# Designing a minibinder for ribosomal protein bS6

The starting design was an 87-residue minibinder that lay mainly across the strands of its target, bacterial small ribosomal subunit protein bS6. All structures and outcomes described here were computed, and none was measured in an experiment.

Target sequence: MRNYEIMFIVRPTLGEDEVKKVVKDFSDIITKNGGKVTKEENMGQRELAYEIKDFKSGYYFVFEVEAKDNKAIKEFDRLALINNDIVRHLITKVEE

Starting binder sequence: MRLKDLLKKGIILIIAESEKEFKELESKMKEPPFSFRFEAKSAEEFVEKTKEYLKLAEKEGEKYDLHVLVQKNKDDLTGFIVFAKKR

The two are predicted to dock like this:
Amino acid sequence: MRNYEIMFIVRPTLGEDEVKKVVKDFSDIITKNGGKVTKEENMGQRELAYEIKDFKSGYYFVFEVEAKDNKAIKEFDRLALINNDIVRHLITKVEE
Amino acid sequence: MRLKDLLKKGIILIIAESEKEFKELESKMKEPPFSFRFEAKSAEEFVEKTKEYLKLAEKEGEKYDLHVLVQKNKDDLTGFIVFAKKR
Repeated sequence: MRNYEIMFIVRPTLGEDEVKKVVKDFSDIITKNGGKVTKEENMGQRELAYEIKDFKSGYYFVFEVEAKDNKAIKEFDRLALINNDIVRHLITKVEE
Repeated sequence: MRLKDLLKKGIILIIAESEKEFKELESKMKEPPFSFRFEAKSAEEFVEKTKEYLKLAEKEGEKYDLHVLVQKNKDDLTGFIVFAKKR
């Protein structure tokens, strides 16, 4: 069993309900591809020290994910790269 | 401690999506006198090295904002840290 931490940044111009939908959609990407989101954390709106995709801030979220392989993580990565609402994301493996 | 815990300490964490973007941002972030590049083989190592730099900032007795740039390449992480004076 593998454990991952996924940090992702949602663009700051979305309303609260829109942000919740984005987070839900990406949680569903994990579960539909054989992963389990064991923890979801809203880290709040934070400044990006430098402008990225014309944004100087973003909503930071973290998923803790458990999976048997990397299928869910690869699909998350693929979809996050092409989603206009995701400013940036980082997937790291959790070592025990 | 995890990467998310850096955010709880008030660190501004910047994620680059490619080596090209990392170098572009690194060039824009470089501020004398305190900037450092480092490598890590895991998120845990990345966090530990970042904490060491935070401790150094605290010893200087000045309040710095710590700006941390991270880029993942396969399983390795490259970091660049700038100690930015507040205002």

The binder's first helix set Leu7 against the target's Met7, Met43, Arg46 and Tyr60, with binder Lys4 and Lys8 pairing with acidic residues nearby. Its first strand made backbone hydrogen bonds to target Tyr60 and Arg88. Its second helix touched target Tyr50 and Arg88, and its third strand reached target Ala49, Leu90 and Ile91.

## Trial 1: K4T+E21Q+K72L

Binder Lys4 formed salt bridges with target Glu41 and Glu64, and binder Glu21 with target Arg88. Binder Lys72 rested on target Leu90 and hydrogen-bonded to the Ile91 backbone. With all three replaced, predicted affinity decreased. Thr4 only grazed the target, Gln21 made a hydrogen bond in place of the salt bridge, and Leu72 had no lasting contact. Losing several polar interactions together probably explained the drop.

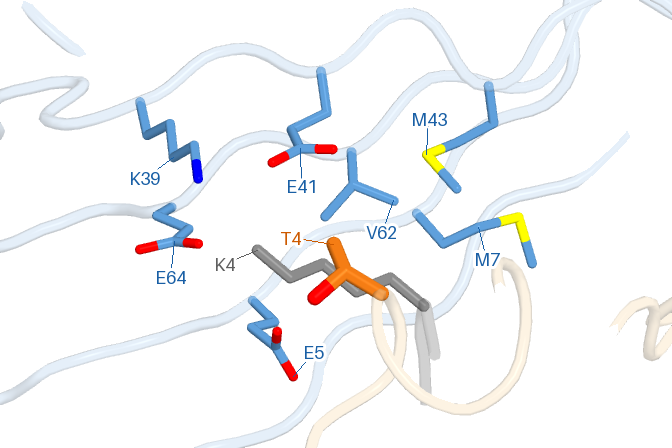
K4T beside target Glu41, Val62 and Glu64, with the old side chain in gray, the new one in orange and target residues in blue. The close-ups each come from a single predicted structure, whose polar contacts are dashed; the text counts only contacts that most of the models share.

## Trial 2: I14L+F80N

In the binder's first strand, Ile14 touched target Ala49, while Phe80 in the fourth strand had no regular target contact. The variant ranked lower. Leu14 reached both Leu48 and Ala49 of the target, and Asn80 stayed out of the interface. These contacts did not explain the result; replacing an aromatic strand residue with asparagine may have disturbed the binder's own fold.

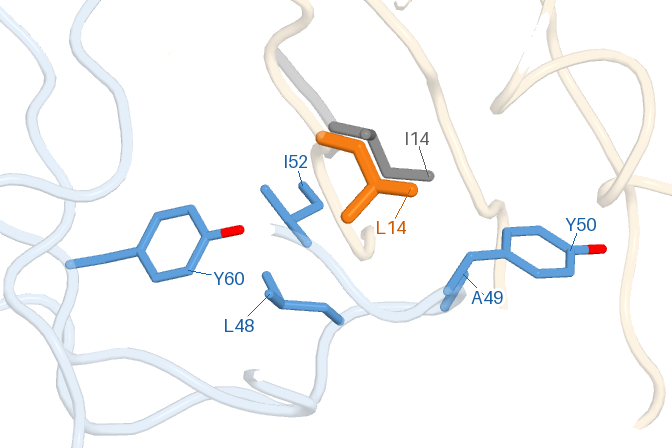
I14L near target Leu48, Ala49, Tyr50 and Ile52.

## Trial 3: L77F

Leu77, in the binder's fourth strand, made no consistent contact with the target. With phenylalanine there, predicted binding was essentially unchanged. The ring reached target Thr92, but this apparently added little, and the mutation was not kept.

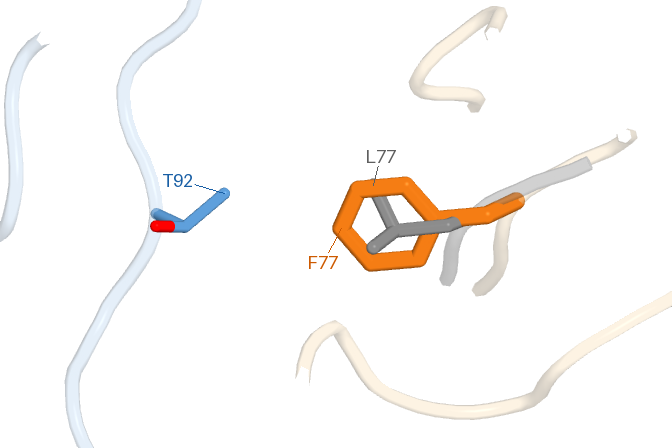
L77F beside target Thr92.

## Trial 4: L3F+Q71L

Leu3 in the binder's first helix lay against target Thr92, and Gln71 in its third strand was outside the interface. The modelled interaction got stronger, making this the best design so far. Phe3 kept the contact and added target Leu90, and both Phe3 and Lys4 gained backbone hydrogen bonds to target Glu5. Binder Ile15 and Val70 each lost a contact. The larger ring plausibly suited this hydrophobic surface, though Leu71 could have helped without touching the target.

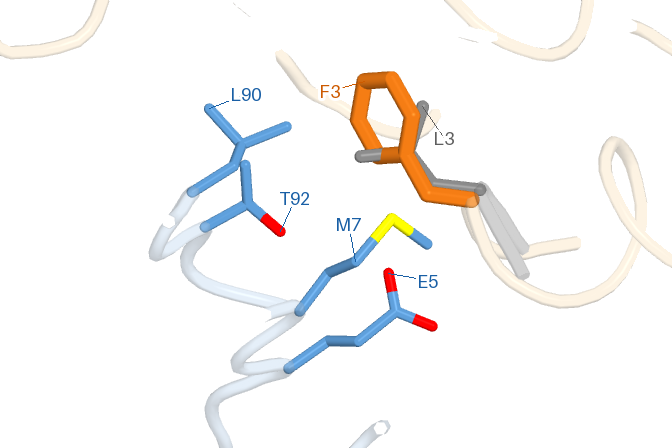
L3F among target Glu5, Met7, Leu90 and Thr92.

## Trial 5: R2K+E21K

Binder Arg2 leaned on target Glu5 and Val94 and now also paired with Glu64, while binder Glu21 paired with target Arg88. The mutations were predicted to be damaging. Lys2 preserved the arginine's contacts, but Lys21 no longer engaged the target, and binder Ile12 came off target Ala49. Reversing the charge next to Arg88 was the likelier cause.

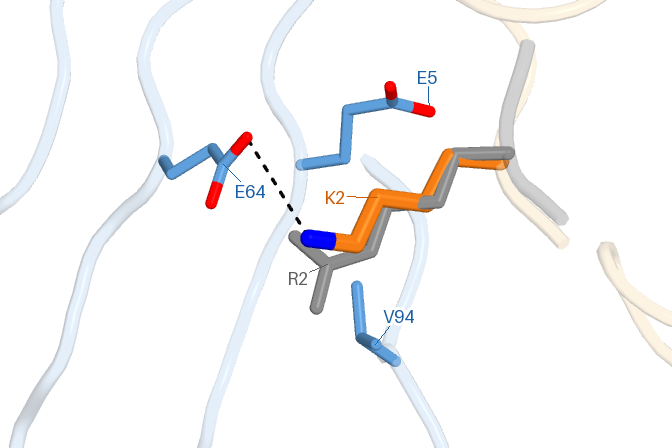
R2K near target Glu5, Glu64 and Val94.

## Trial 6: I12A+L13I+I14L

Along the binder's first strand, Ile12 and Ile14 touched target Ala49. Between them, Leu13 contacted target Met7 and made a backbone hydrogen bond to Tyr60. Predicted affinity increased, and all three mutations were carried forward.

Ala12 lost its contact, Ile13 kept both interactions, and Leu14 settled against target Tyr50 and Ile52. Binder Phe3 shifted from target Thr92 to Met7, while binder Ile15 and Val70 regained target Met7 and Leu90, respectively. The strand seemed to fit better as a whole. I14L had also appeared in the lower-ranked trial 2, so its effect may have depended on the accompanying mutations.

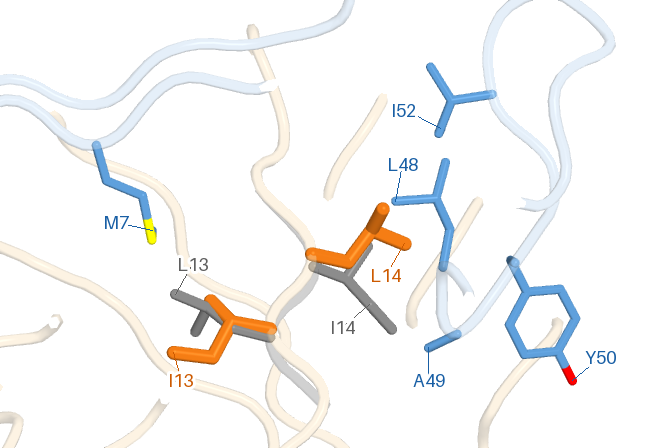
I14L and L13I with target Met7, Ala49, Tyr50 and Ile52.

## Trial 7: M29E+P33G

Met29 in the binder's second helix rested on target Tyr50, and the loop residue Pro33 had no stable target contact. The pair was predicted to be tolerated, with no clear gain, and was not retained. Glu29 hydrogen-bonded to the tyrosine, as did binder His67, and binder Glu44 met target Glu95. Tyrosine offers both a ring and a hydroxyl, so polar contacts may have compensated for the lost methionine.

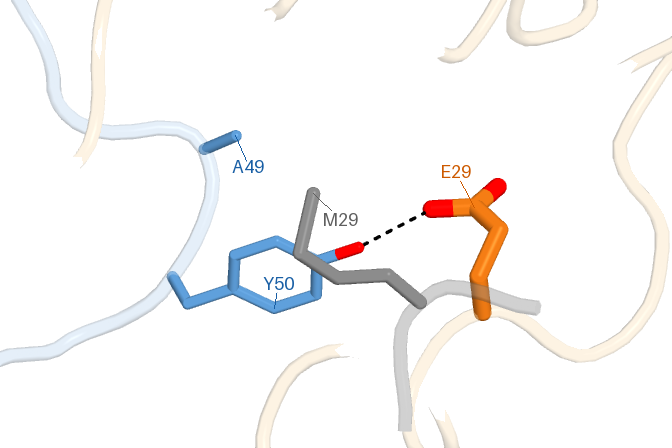
M29E next to target Ala49 and Tyr50.

## Trial 8: F3L+M29A

Binder Phe3 covered target Met7 and Leu90, and binder Met29 touched target Tyr50. Predicted binding was reduced. Leu3 kept Leu90 but missed Met7, Ala29 made no lasting contact, and binder Lys4 lost its backbone hydrogen bond to target Glu5. Both smaller side chains buried less of the target, and either could have been responsible.

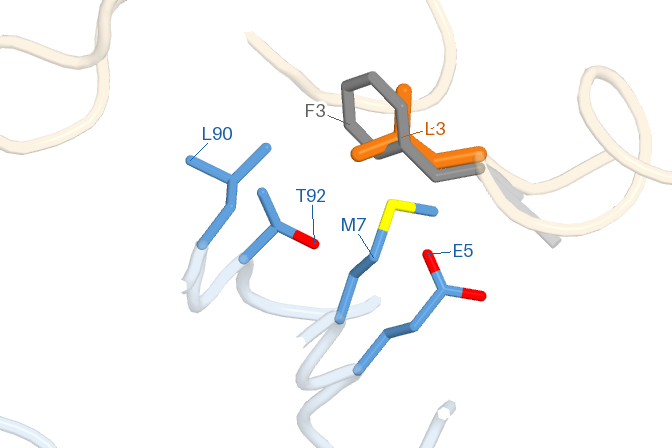
F3L near target Glu5, Met7, Leu90 and Thr92.

## Trial 9: F3L+K72R

F3L was paired here with a mutation of binder Lys72, which lay along target Leu90 and Ile91 and hydrogen-bonded to the latter's backbone. The design ranked below the best design so far. Leu3 again missed target Met7, and Arg72 held the hydrogen bond but no longer packed against Ile91. Alongside trials 4 and 8, this suggested a preference for phenylalanine at position 3, although that substitution was never tested alone.

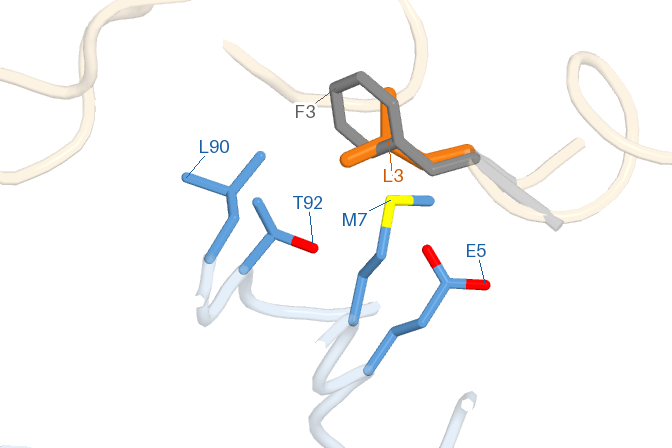
F3L with target Met7, Leu90 and Thr92.

## Trial 10: E44D

Glu44, in the binder's third helix, only brushed target Glu95. Shortening it left predicted affinity about the same, so glutamate stayed. Asp44 had no regular target contact, consistent with a peripheral position that contributed little.

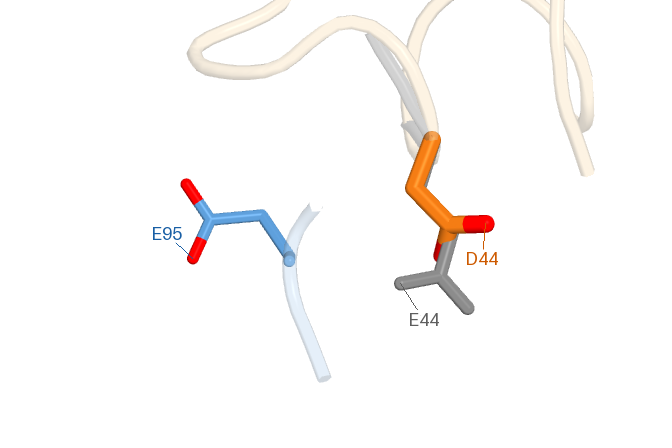
E44D near target Glu95.

## Trial 11: R2E+K4E+K72F

Binder Arg2 and Lys4 both paired with target Glu64, and Lys4 also with Glu41. Binder Lys72 donated a hydrogen bond to the target's Ile91 backbone. The modelled interaction became much weaker. Glu4 found a salt bridge with target Lys39 but sat close to Glu5, Glu41 and Glu64. Glu2 retained no salt bridge, and binder Lys8 lost its own with target Glu41. Phe72 touched target Leu90 without the hydrogen bond. Repulsion from the acidic patch probably accounted for much of the loss.

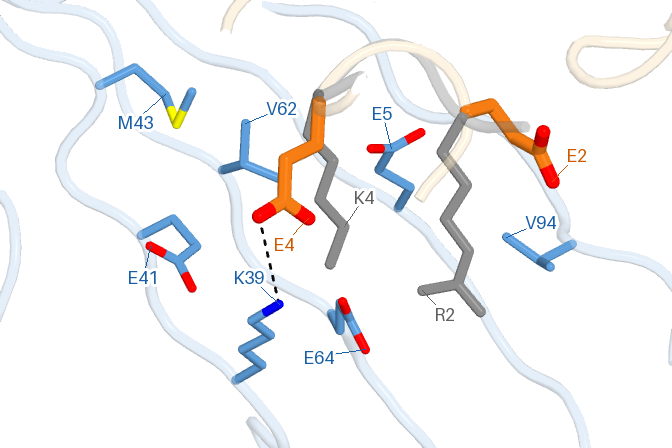
K4E and R2E near target Glu5, Lys39, Glu41 and Glu64.

## Trial 12: I11V

Ile11, in the loop before the binder's first strand, made only glancing contact with target Arg46. Predicted binding improved, and this became the best design so far. Val11 had no persistent target contact, but binder His67 gained a hydrogen bond to the target's Ala49 backbone, and binder Lys4 packed against target Glu41 again. The benefit seemed indirect, perhaps because the smaller residue let the binder settle more closely.

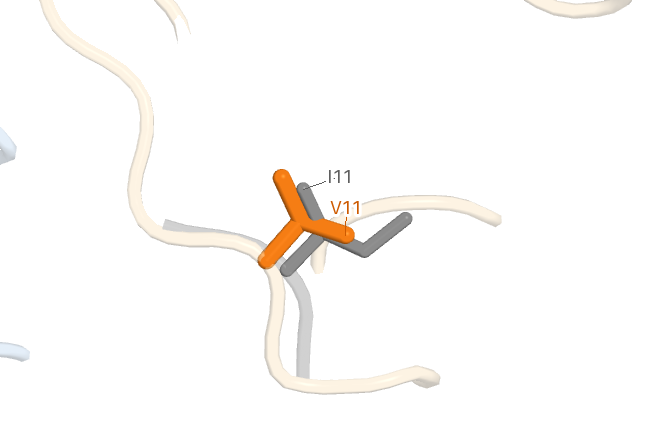
I11V, with no target residue close enough to be drawn.

## Trial 13: I15V+E21D+H67F

Binder Ile15 nestled among target Met7, Arg88 and Leu90. Binder Glu21 paired with target Arg88, and binder His67 hydrogen-bonded to the target's Ala49 backbone. Predicted affinity fell. Asp21 kept the salt bridge, but Val15 packed only on Leu90 and Phe67 could not make the hydrogen bond. Binder Phe3 also left target Met7. Thinner packing and the missing bond were both plausible causes.

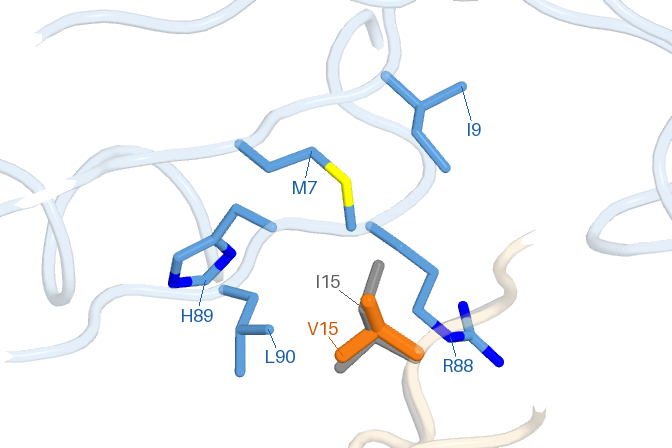
I15V among target Met7, Arg88, His89 and Leu90.

## Trial 14: K72A

This trial changed only binder Lys72, which contacted target Leu90 and Ile91. The mutation was predicted to be damaging. Ala72 scarcely reached Leu90 and lost the hydrogen bond to the Ile91 backbone, while binder Lys4 lost its bond to target Glu5. New contacts between binder Glu44 and target Glu95 did not make up the difference. Lysine probably suited the site by combining a long nonpolar stem with a hydrogen-bonding tip.

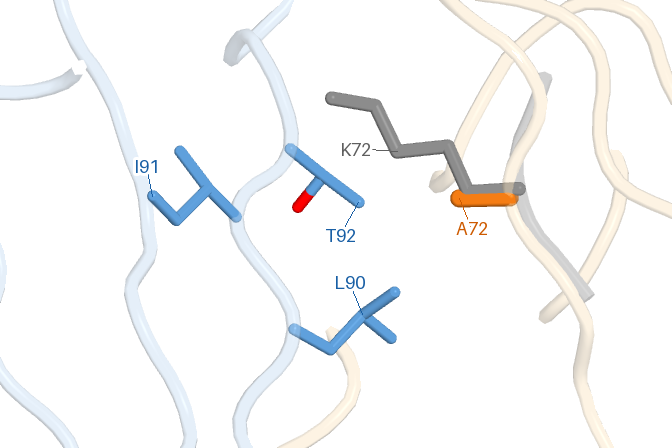
K72A beside target Leu90, Ile91 and Thr92.

## Trial 15: R2L+L14K

Binder Arg2 rested on target Glu5 and Val94, and binder Leu14 on target Tyr50 and Ile52. The variant ranked far lower. Leu2 kept both contacts, whereas Lys14 shifted to target Leu48 and Ala49, and binder His67 lost its hydrogen bond to the latter. Placing a charge against this hydrophobic loop was probably costly, though removing the arginine near target acids may also have mattered.

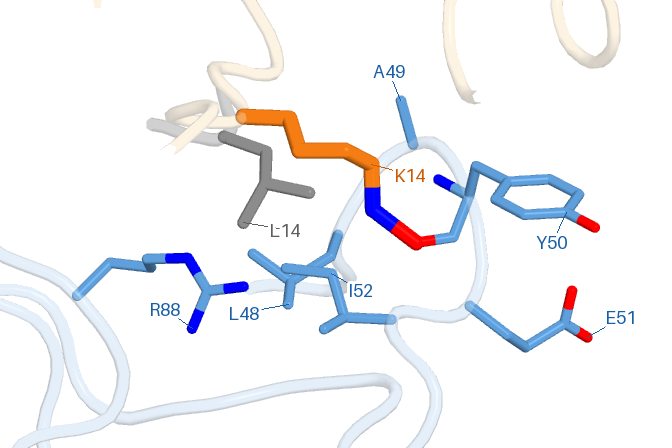
L14K near target Leu48, Ala49, Tyr50 and Ile52.

## Trial 16: F3R+K8E+E17K

Binder Phe3 covered target Met7 and Leu90, while binder Lys8 and Glu17 formed salt bridges with target Glu41 and Arg88, respectively. Predicted binding was sharply reduced. The complex could not be modelled reliably, so no new contacts could be assigned. A charge on the hydrophobic patch and two reversed charge pairs could each have contributed.

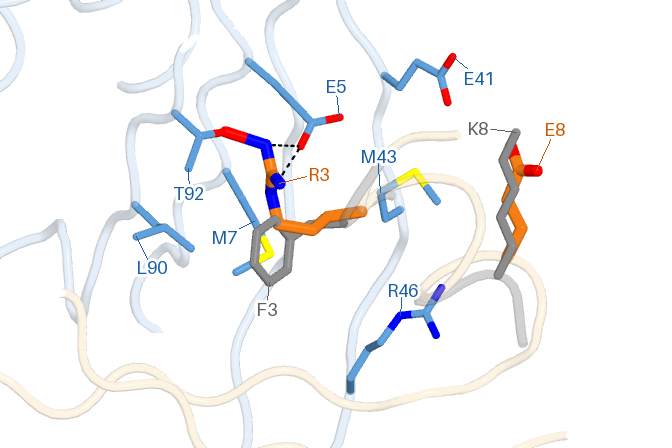
F3R and K8E with target Met7, Glu41, Met43 and Leu90.

## The final design

The best design overall came from trial 12 and carried L3F+I11V+I12A+L13I+I14L+Q71L. It ranked far above the start, and its interface was predicted with confidence.

Final binder sequence: MRFKDLLKKGVAILIAESEKEFKELESKMKEPPFSFRFEAKSAEEFVEKTKEYLKLAEKEGEKYDLHVLVLKNKDDLTGFIVFAKKR

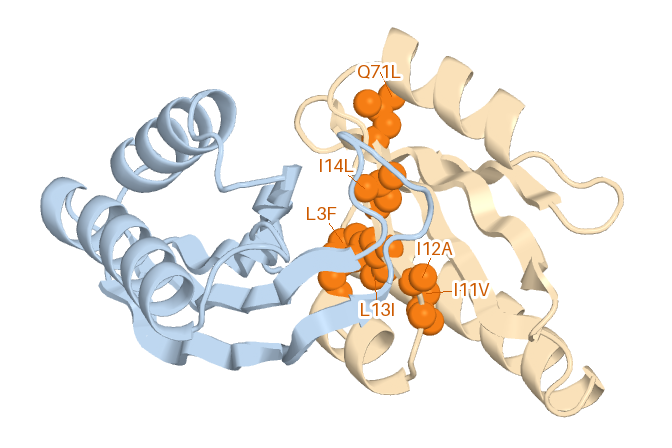
The whole final complex, with the target in pale blue, the binder in pale orange and side chains that differ from the start as orange spheres.

## What the predictions favor against bS6

The predictions favor substantial hydrophobic side chains around target Met7 and Leu90, supplied by binder Phe3, Leu7, Ile13, Ile15 and Val70. They also favor a nonpolar residue such as binder Leu14 against target Tyr50 and Ile52. Backbone hydrogen bonds to target Glu5, Arg46, Tyr60 and Arg88 appear to hold this packing in place.

Around it, they favor positive charges at binder positions 4 and 8 for the target's acidic patch at Glu41 and Glu64, and negative charges at 17 and 21 for target Arg88. Binder Lys72 and His67 suit the target backbone at Ile91 and Ala49, and valine is preferred to isoleucine at binder position 11.

The changes to avoid are reversing those charges, placing charged residues at binder positions 3 or 14, shrinking 3 or 15, and truncating Lys72. Only the last was tested alone, so the others remain inferences from combined mutations.